The target is a bacterial protein of the Mtc1 family, and the stretch used here may be only one domain of it. The site is a surface patch built from a helix (E31, S32, I34, G35, W38), the strand residue Y59, and the loop that follows, G60 to A69. It mixes greasy side chains (I34, W38, M62) with an acidic one (E31) and exposed loop backbone.

Target sequence: MAWTWRFEKSDGTETEPALQPEEFPTQGDAESWIGEYWKELLEGGAAQVTLFEDSTKIYGPMSLQADGA

The binder is a nanobody, numbered sequentially along the chain shown. Three loops face the target: CDR1 with W32, CDR2 with R52 to T58, and CDR3 with V/L102 and its neighbours.

Starting binder sequence: EVQLLESGGGLVQPGGSLRLSCAASGRTSILWNMGWFRQAPGKGREFVATIRTRIPGTYYGDSVKGRFTISRDNSKNTAYLQMNSLRAEDTAVYYCAASTRLGGDYYDEDEYDYWGQGTQVTVSS

Co-folded model of the target and the binder:
């Protein structure tokens, strides 16, 4: 199983993140990575993220902005 | 092995305010969300508000937007719900809930792994 993030601008357009993660072995690892790097991701233009397990969308887009505005 | 304890409920007149607290103890570092659901007599639990614990984000149910404010003191592992402009229909038992998942349907009670015992809020003249 590979857990991956899709990175998006606030309008939903896919973007290259400031940091490229590897694939994660678990959902918890993928989520912890967001907890560590969300500031750098926002500063680099990634405003929302979508989580996949292999090719299956698990959830998202999820905003990284404080108020979801 | 996370425990949630609500406080701050009570009786208040319409138009009044209350502030609820939810203190988390135990393995609180695994939490991603803390929030409230409420249950009025004869109804299911309704999502009220949630706040992210490890990244920014607040979310509100449509019936409370603009009147309630959720906040958190990370140094105390405590979330607060400031309830203003209270109405009779806000009368319910308010339950604190916490999630160990970052994402998902934050308005869905099944996404929350830990629950408090509830605190009664009664809005009556």
């Amino acid at each position: 199983m590979a857990w991956t993030w899709r990175f998006e601008k606030s309008d939903g357009t896919e973007t290259e993140p400031a940091l490229q993660p590897e694939e994660f072995p678990t959902q918890g690892d993928a989520e912890s990575w967001i907890g560590e790097y969300w500031k750098e991701l926002l500063e680099g233009g990634a405003a929302q993220v979508t989580l996949f397990e292999d090719s299956t969308k698990i959830y998202g887009p999820m905003s990284l902005q404080a108020d979801g505005a | 092995e996370v425990q949630l304890l609500e406080s701050g409920g009570g009786l208040v007149q319409p138009g009044g305010s209350l502030r609820l607290s939810c203190a988390a103890s135990g393995r609180t570092s695994i939490l991603w969300n803390m929030g409230w659901f409420r249950q009025a007599p004869g109804k299911g639990r309704e999502f009220v508000a949630t706040i992210r614990t490890r990244i920014p984000g607040t979310y509100y149910g449509d019936s409370v937007k603009g009147r309630f404010t959720i906040s958190r003191d990370n140094s105390k592992n405590t979330a607060y719900l400031q309830m203003n402009s209270l109405r009779a229909e806000d009368t319910a038992v308010y339950y604190c809930a916490a999630s160990t998942r970052l994402g998902g349907d934050y308005y869905d009670e099944d996404e929350y792994d830990y629950w408090g015992q509830g605190t009664q809020v009664t809005v009556s003249s």

Everything said here about binding, structures and outcomes alike, comes from computed predictions and not from laboratory measurement. Each mutant is compared with the template, the best design so far.

## Mutant 1: L102→V + G103→Y

Q: In CDR3 of the starting binder, L102 packs against target residues E31, I34 and M62, and its backbone hydrogen-bonds to E31. Next to it, the backbone of G103 hydrogen-bonds to Y59. How does L102→V + G103→Y alter the way the binder recognises the target?

A: Recognition is predicted to improve, and this mutant becomes the template. V102 packs on E31, Y59 and M62, while Y103 lies against Y59, G60 and M62. I55 also gains M62, although W32 loses S32, R52 loses M62, and the two backbone hydrogen bonds are no longer seen. A likely reason is that tyrosine offers an aromatic surface that glycine lacks, but the pair does not show which mutation matters more.

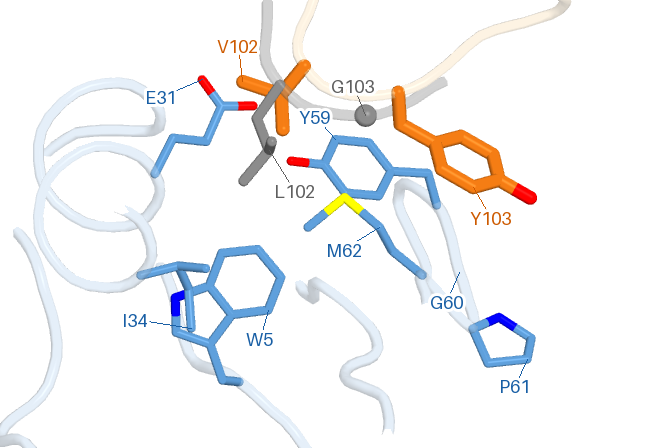
Close-up of L102→V + G103→Y with target residues including E31, I34, Y59, G60 and M62; the old side chains are gray, the new ones orange and the target's residues blue. In every panel, a dashed line is a polar contact in that particular model; some don't hold up in repeat predictions, and the text doesn't count them.

## Mutant 2: T58→G

Q: T58, at the end of CDR2, shares a backbone-to-backbone hydrogen bond with target residue A66. Could you say whether T58→G is a favourable mutation for binding the target?

A: No, it is predicted to be strongly unfavourable, and the template stays. The model no longer settles on a reliable placement for the binder, so no new contacts can be read. Glycine still has a backbone, so the lost hydrogen bond does not explain itself; the missing side chain may matter, but the contacts do not say how.

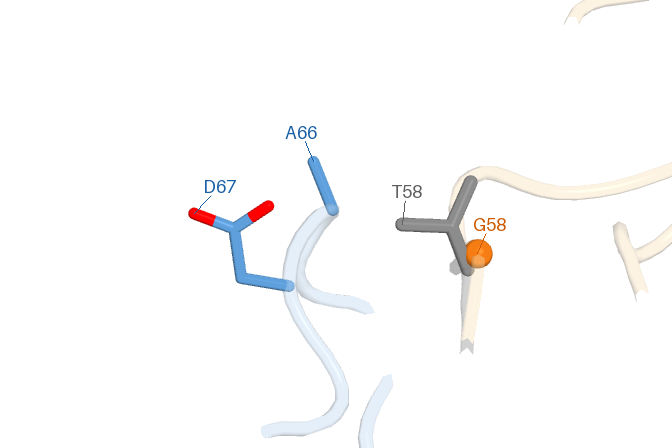
Close-up of T58→G, laid onto the earlier design's pose, with target residues A66 and D67.

## Mutant 3: G57→F

Q: G57 in CDR2 only grazes target residues Q65 and A66. In what direction, if any, would G57→F move binding to the target?

A: Downward, and by a large margin, according to the prediction. The template is kept. F57 has no dependable position against the target. The probable problem is size: a bulky ring replaces a residue with no side chain, right beside the target's loop.

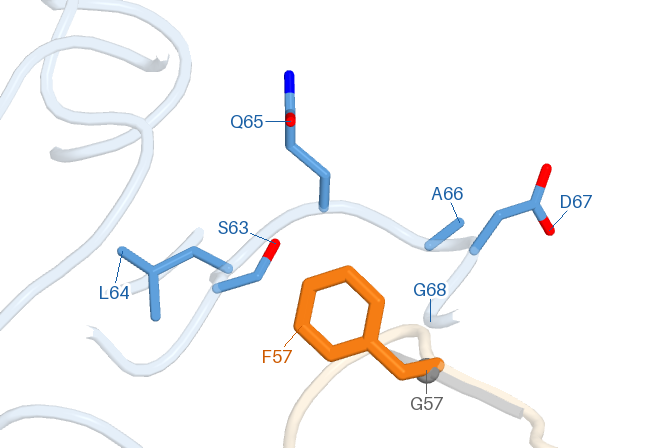
Close-up of G57→F, laid onto the earlier design's pose, with target residues including L64, Q65, A66 and D67.

## Mutant 4: T58→S + Y103→L

Q: T58 still holds its backbone hydrogen bond with A66, and Y103 packs on Y59, G60 and M62 of the target. Would T58→S + Y103→L make the binder better?

A: Probably not; it looks far worse in the prediction, so the template is unchanged. Neither S58 nor L103 can be assigned trustworthy contacts. Leucine is greasy but not aromatic, which may cost something beside Y59, yet the serine came along too and the blame cannot be divided.

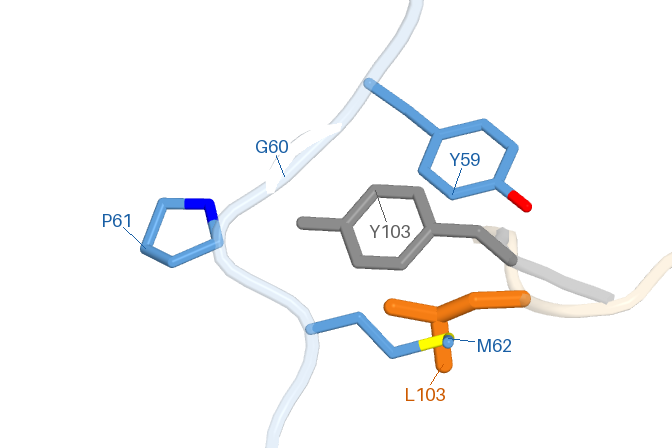
Close-up of Y103→L, laid onto the earlier design's pose, with target residues Y59, G60, P61 and M62.

## Mutant 5: G57→I + T58→S

Q: These CDR2 neighbours both face the target's loop: G57 lightly brushes Q65 and A66, and T58 is hydrogen-bonded, backbone to backbone, with A66. How does G57→I + T58→S alter recognition of the target?

A: Recognition is predicted to worsen greatly, and the mutant is set aside. The binder's placement is too uncertain to describe contacts for I57 or S58. Added bulk at 57 is a plausible cause, in keeping with G57→F, but this pair does not isolate it.

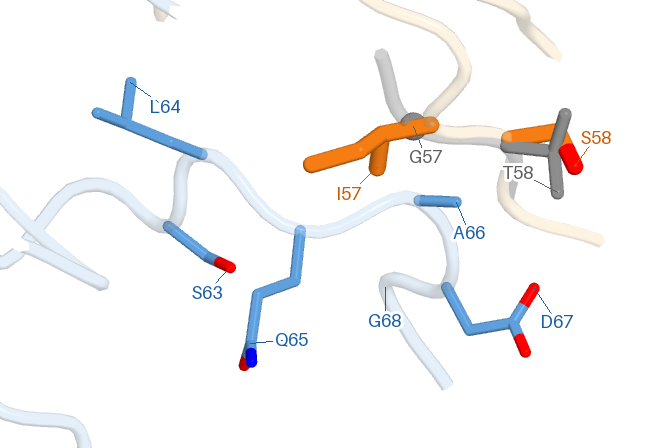
Close-up of G57→I + T58→S, laid onto the earlier design's pose, with target residues including L64, Q65, A66 and D67.

## Mutant 6: Y103→G

Q: Y103 packs on target residues Y59, G60 and M62. I'm sorry to bother you, but could you say whether Y103→G, with V102 left in place, is a favourable mutation?

A: No, the prediction is strongly unfavourable, and the template keeps its tyrosine. No reliable set of contacts remains around G103. As the only mutation here, it points to the tyrosine side chain itself: glycine removes the whole aromatic surface that covered Y59 and M62.

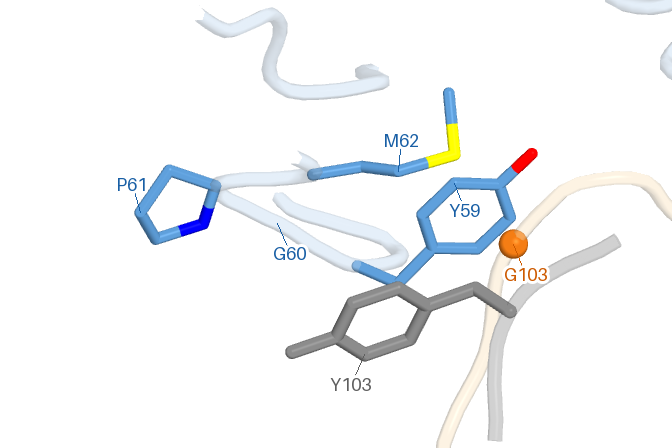
Close-up of Y103→G with target residues Y59, G60, P61 and M62.

## Mutant 7: W32→T + R52→T

Q: W32 in CDR1 packs on E31 and G35 of the target's helix, while the side chain of R52 in CDR2 hydrogen-bonds to the backbone of S63. In what direction, if any, would W32→T + R52→T move binding?

A: Steeply downward, the model suggests, and the template stands. Neither threonine can be placed with confidence. Threonine is much smaller than tryptophan and shorter than arginine, so both contacts are probably weakened, though the two losses cannot be weighed separately here.

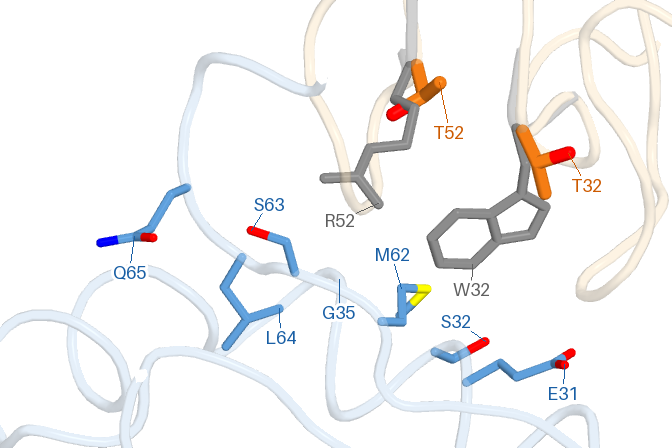
Close-up of W32→T + R52→T, laid onto the earlier design's pose, with target residues including E31, G35, M62 and S63.

## Mutant 8: I55→V

Q: I55 sits in CDR2 against the greasy part of the site, packing on I34, W38 and M62. Would I55→V make the binder better?

A: Probably not; it looks worse in the prediction, though the binder still has a readable pose. The template keeps I55. V55 packs only on W38, losing I34 and M62. Valine is equally nonpolar but smaller, so it likely fills less of this patch.

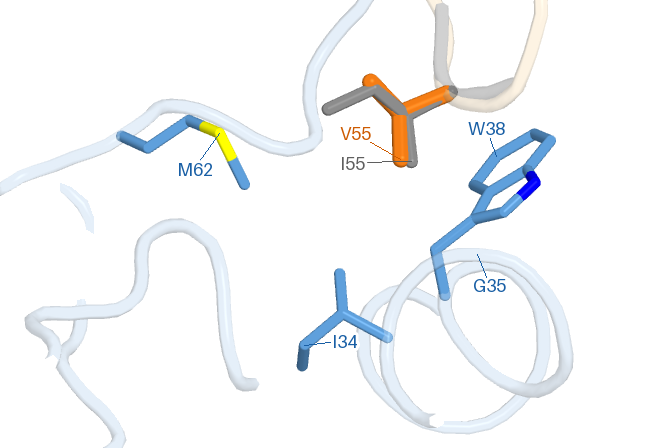
Close-up of I55→V with target residues I34, G35, W38 and M62.

## Mutant 9: I55→T

Q: The same isoleucine, with the same three target neighbours I34, W38 and M62, is now exchanged for a polar residue. How does I55→T alter the way the binder recognises the target?

A: Recognition is predicted to worsen severely, and the template is retained. The contacts of T55 cannot be read with any certainty. Threonine is close to valine in size, so its polar hydroxyl, poorly suited to greasy surroundings, is the likely reason it fares worse than valine did.

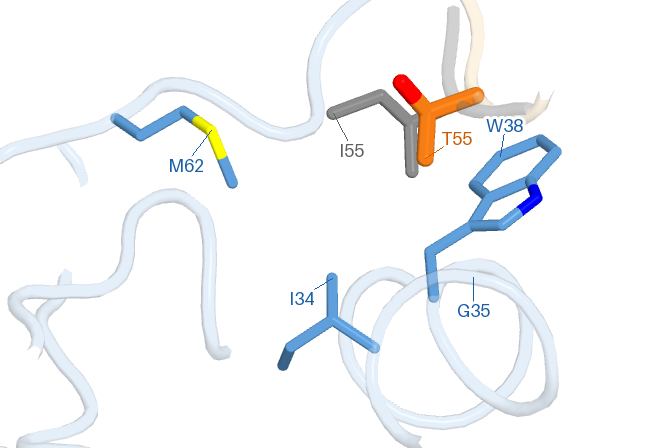
Close-up of I55→T, laid onto the earlier design's pose, with target residues I34, G35, W38 and M62.

## Mutant 10: I55→L

Q: Once more at I55, which packs on I34, W38 and M62: could you say whether I55→L is a favourable mutation for binding the target?

A: Yes, it is predicted to be favourable, and L55 enters the template. The new residue packs on the same three target residues. Leucine keeps the size and greasy character of isoleucine, which explains why it is tolerated; why it does better is not visible in the contacts.

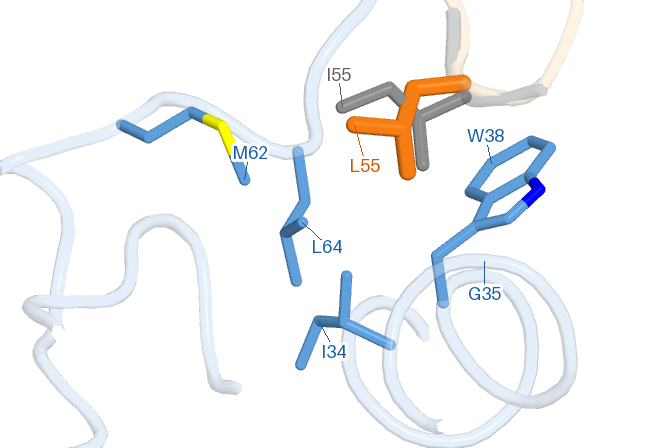
Close-up of I55→L with target residues including I34, W38, M62 and L64.

## Mutant 11: R54→N

Q: R54 in CDR2 has only slight contact with S32, G35 and W38 on the target's helix. In what direction, if any, would R54→N move binding to the target?

A: Downward, by prediction, though without the collapse seen in some other mutants. The template keeps R54. N54 still grazes G35 and W38 but not S32, and the neighbouring L55 loses its packing on I34. Asparagine is shorter and uncharged, so it probably reaches less of the helix.

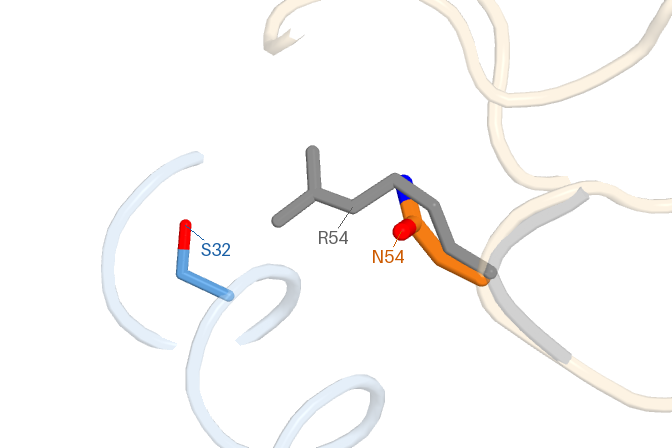
Close-up of R54→N with target residue S32.

## Mutant 12: G57→R + Y103→F

Q: G57 skims Q65, A66 and D67 of the target, and Y103 packs on Y59, G60 and M62. Would G57→R + Y103→F make the binder better?

A: Probably not; it looks far worse in the prediction, and the template is not replaced. Neither new residue has a contact that can be trusted. Arginine's positive charge might seem suited to the acidic D67, but its bulk may be the greater issue. Phenylalanine lacks only tyrosine's hydroxyl, and its share is unknown.

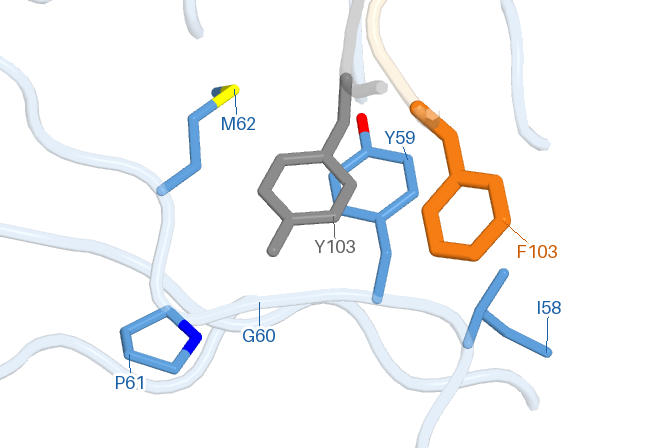
Close-up of Y103→F, laid onto the earlier design's pose, with target residues including Y59, G60, P61 and M62.

## Mutant 13: P56→S + Y103→F

Q: P56 in CDR2 packs on W38, L64, Q65 and A66, and Y103 covers Y59, G60 and M62. How does P56→S + Y103→F alter recognition of the target?

A: Recognition is predicted to worsen by a wide margin, so the template remains. The model finds no dependable arrangement for S56 or F103. Serine is smaller and more polar than proline, which may weaken packing on W38 and L64, but the change at 103 could contribute as well.

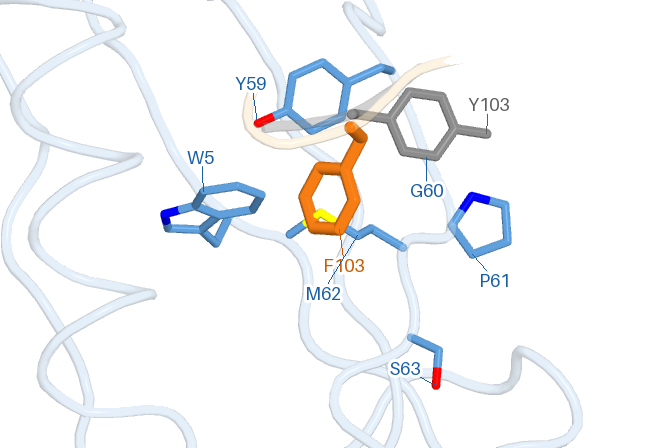
Close-up of Y103→F, laid onto the earlier design's pose, with target residues including Y59, G60, P61 and M62.

## Mutant 14: P56→S + Y103→S

Q: The same two positions are changed, with P56 again starting on W38, L64, Q65 and A66, and Y103 on Y59, G60 and M62. Could you say whether P56→S + Y103→S is favourable?

A: No, it is predicted to be strongly unfavourable, and neither serine is carried forward. Their contacts are undefined. Serine at 103 removes the aromatic ring, much as Y103→G did, so that loss alone could be damaging; the part played by S56 stays open.

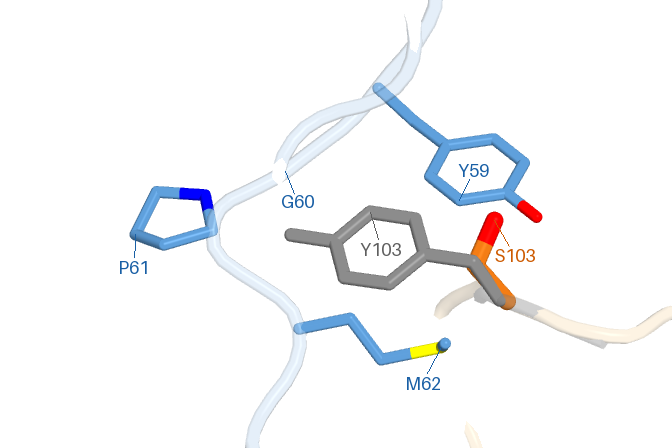
Close-up of Y103→S, laid onto the earlier design's pose, with target residues Y59, G60, P61 and M62.

## Mutant 15: R52→S

Q: The side chain of R52 hydrogen-bonds to the backbone of target residue S63. In what direction, if any, would R52→S, on its own, move binding?

A: Far downward in the prediction, and R52 stays in the template. S52 makes no lasting contact with the target, and Y103 loses G60. The backbone of R54 gains a hydrogen bond to W38, which evidently does not compensate. Serine is polar too, but probably too short to replace arginine's reach to S63.

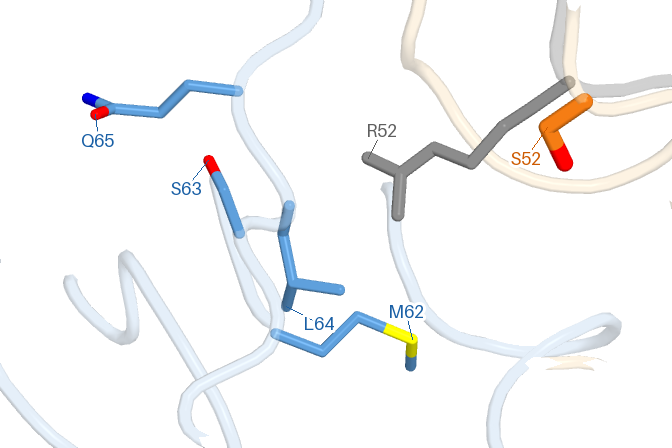
Close-up of R52→S with target residues M62, S63, L64 and Q65.

## Mutant 16: G104→I

Q: G104 follows Y103 in CDR3 and has no lasting contact with the target. Would G104→I make the binder better?

A: Probably, yes: the prediction improves, and I104 joins the template. Yet I104 has no lasting contact with the target either. The benefit may be indirect, perhaps through the loop itself, but the contacts do not explain it.

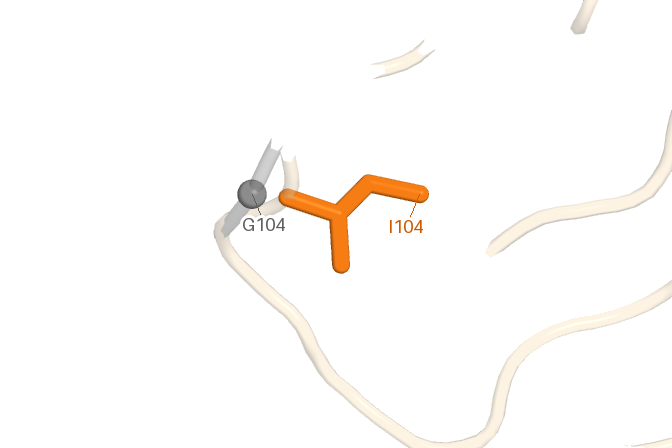
Close-up of G104→I, where no target residue is close enough to be drawn.

## Mutant 17: P56→W + G57→R

Q: P56 packs on W38, L64, Q65 and A66, while G57 barely reaches Q65 and A66. How does P56→W + G57→R alter the way the binder recognises the target?

A: Recognition is predicted to worsen drastically, and the template is left as it was. Neither W56 nor R57 can be positioned reliably. Two large side chains replace two compact residues beside the loop, so crowding is a reasonable guess, without showing which one does the harm.

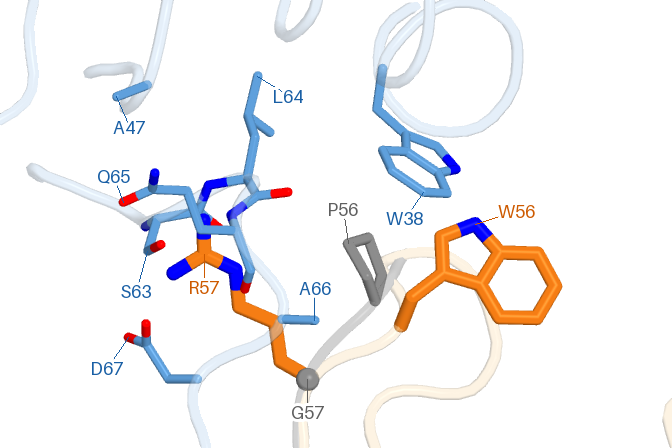
Close-up of P56→W + G57→R, laid onto the earlier design's pose, with target residues including W38, L64, Q65, A66 and D67.

## The best design and what the target wants

The best design is the template from G104→I. It carries L102→V, G103→Y, I55→L and G104→I, and is predicted to be far better than the starting binder, with a confidently modelled interface.

Final binder sequence: EVQLLESGGGLVQPGGSLRLSCAASGRTSILWNMGWFRQAPGKGREFVATIRTRLPGTYYGDSVKGRFTISRDNSKNTAYLQMNSLRAEDTAVYYCAASTRVYIDYYDEDEYDYWGQGTQVTVSS

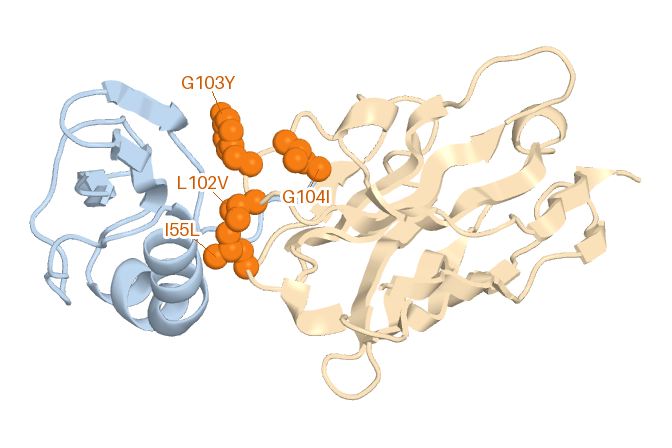
The whole final complex, with the target pale blue, the binder pale orange, and the side chains that differ from the start shown as orange spheres.

The predictions favor a greasy side chain at 55, facing the target's I34, W38 and M62. Leucine does best, isoleucine next, the smaller valine is worse, and polar threonine is far worse. At 103 they favor tyrosine over Y59, G60 and M62. Glycine fails there on its own; leucine, phenylalanine and serine appear only in failing pairs, so their own effects are less certain.

At 52, keep arginine, whose side chain hydrogen-bonds to the backbone of S63; serine alone is far worse. Arginine at 54 is also preferred to asparagine, by a smaller margin. W32 packs on E31 and G35, but was tested only together with R52, so its importance is likely, not isolated.

Beside the target's loop at Q65 and A66, keep CDR2 compact. Phenylalanine at 57 is strongly disfavoured on its own, and isoleucine and arginine also fail, though always in company. Proline at 56 packs well, and both pairs with serine and the one with tryptophan do badly, again without isolating it. Keep threonine at 58: glycine alone is far worse, and serine has been seen only in failing pairs.

Finally, V102 packs on E31 and M62 but arrived together with Y103, so its own value is unproven. I104 is a reminder that a mutation can help the prediction without touching the target.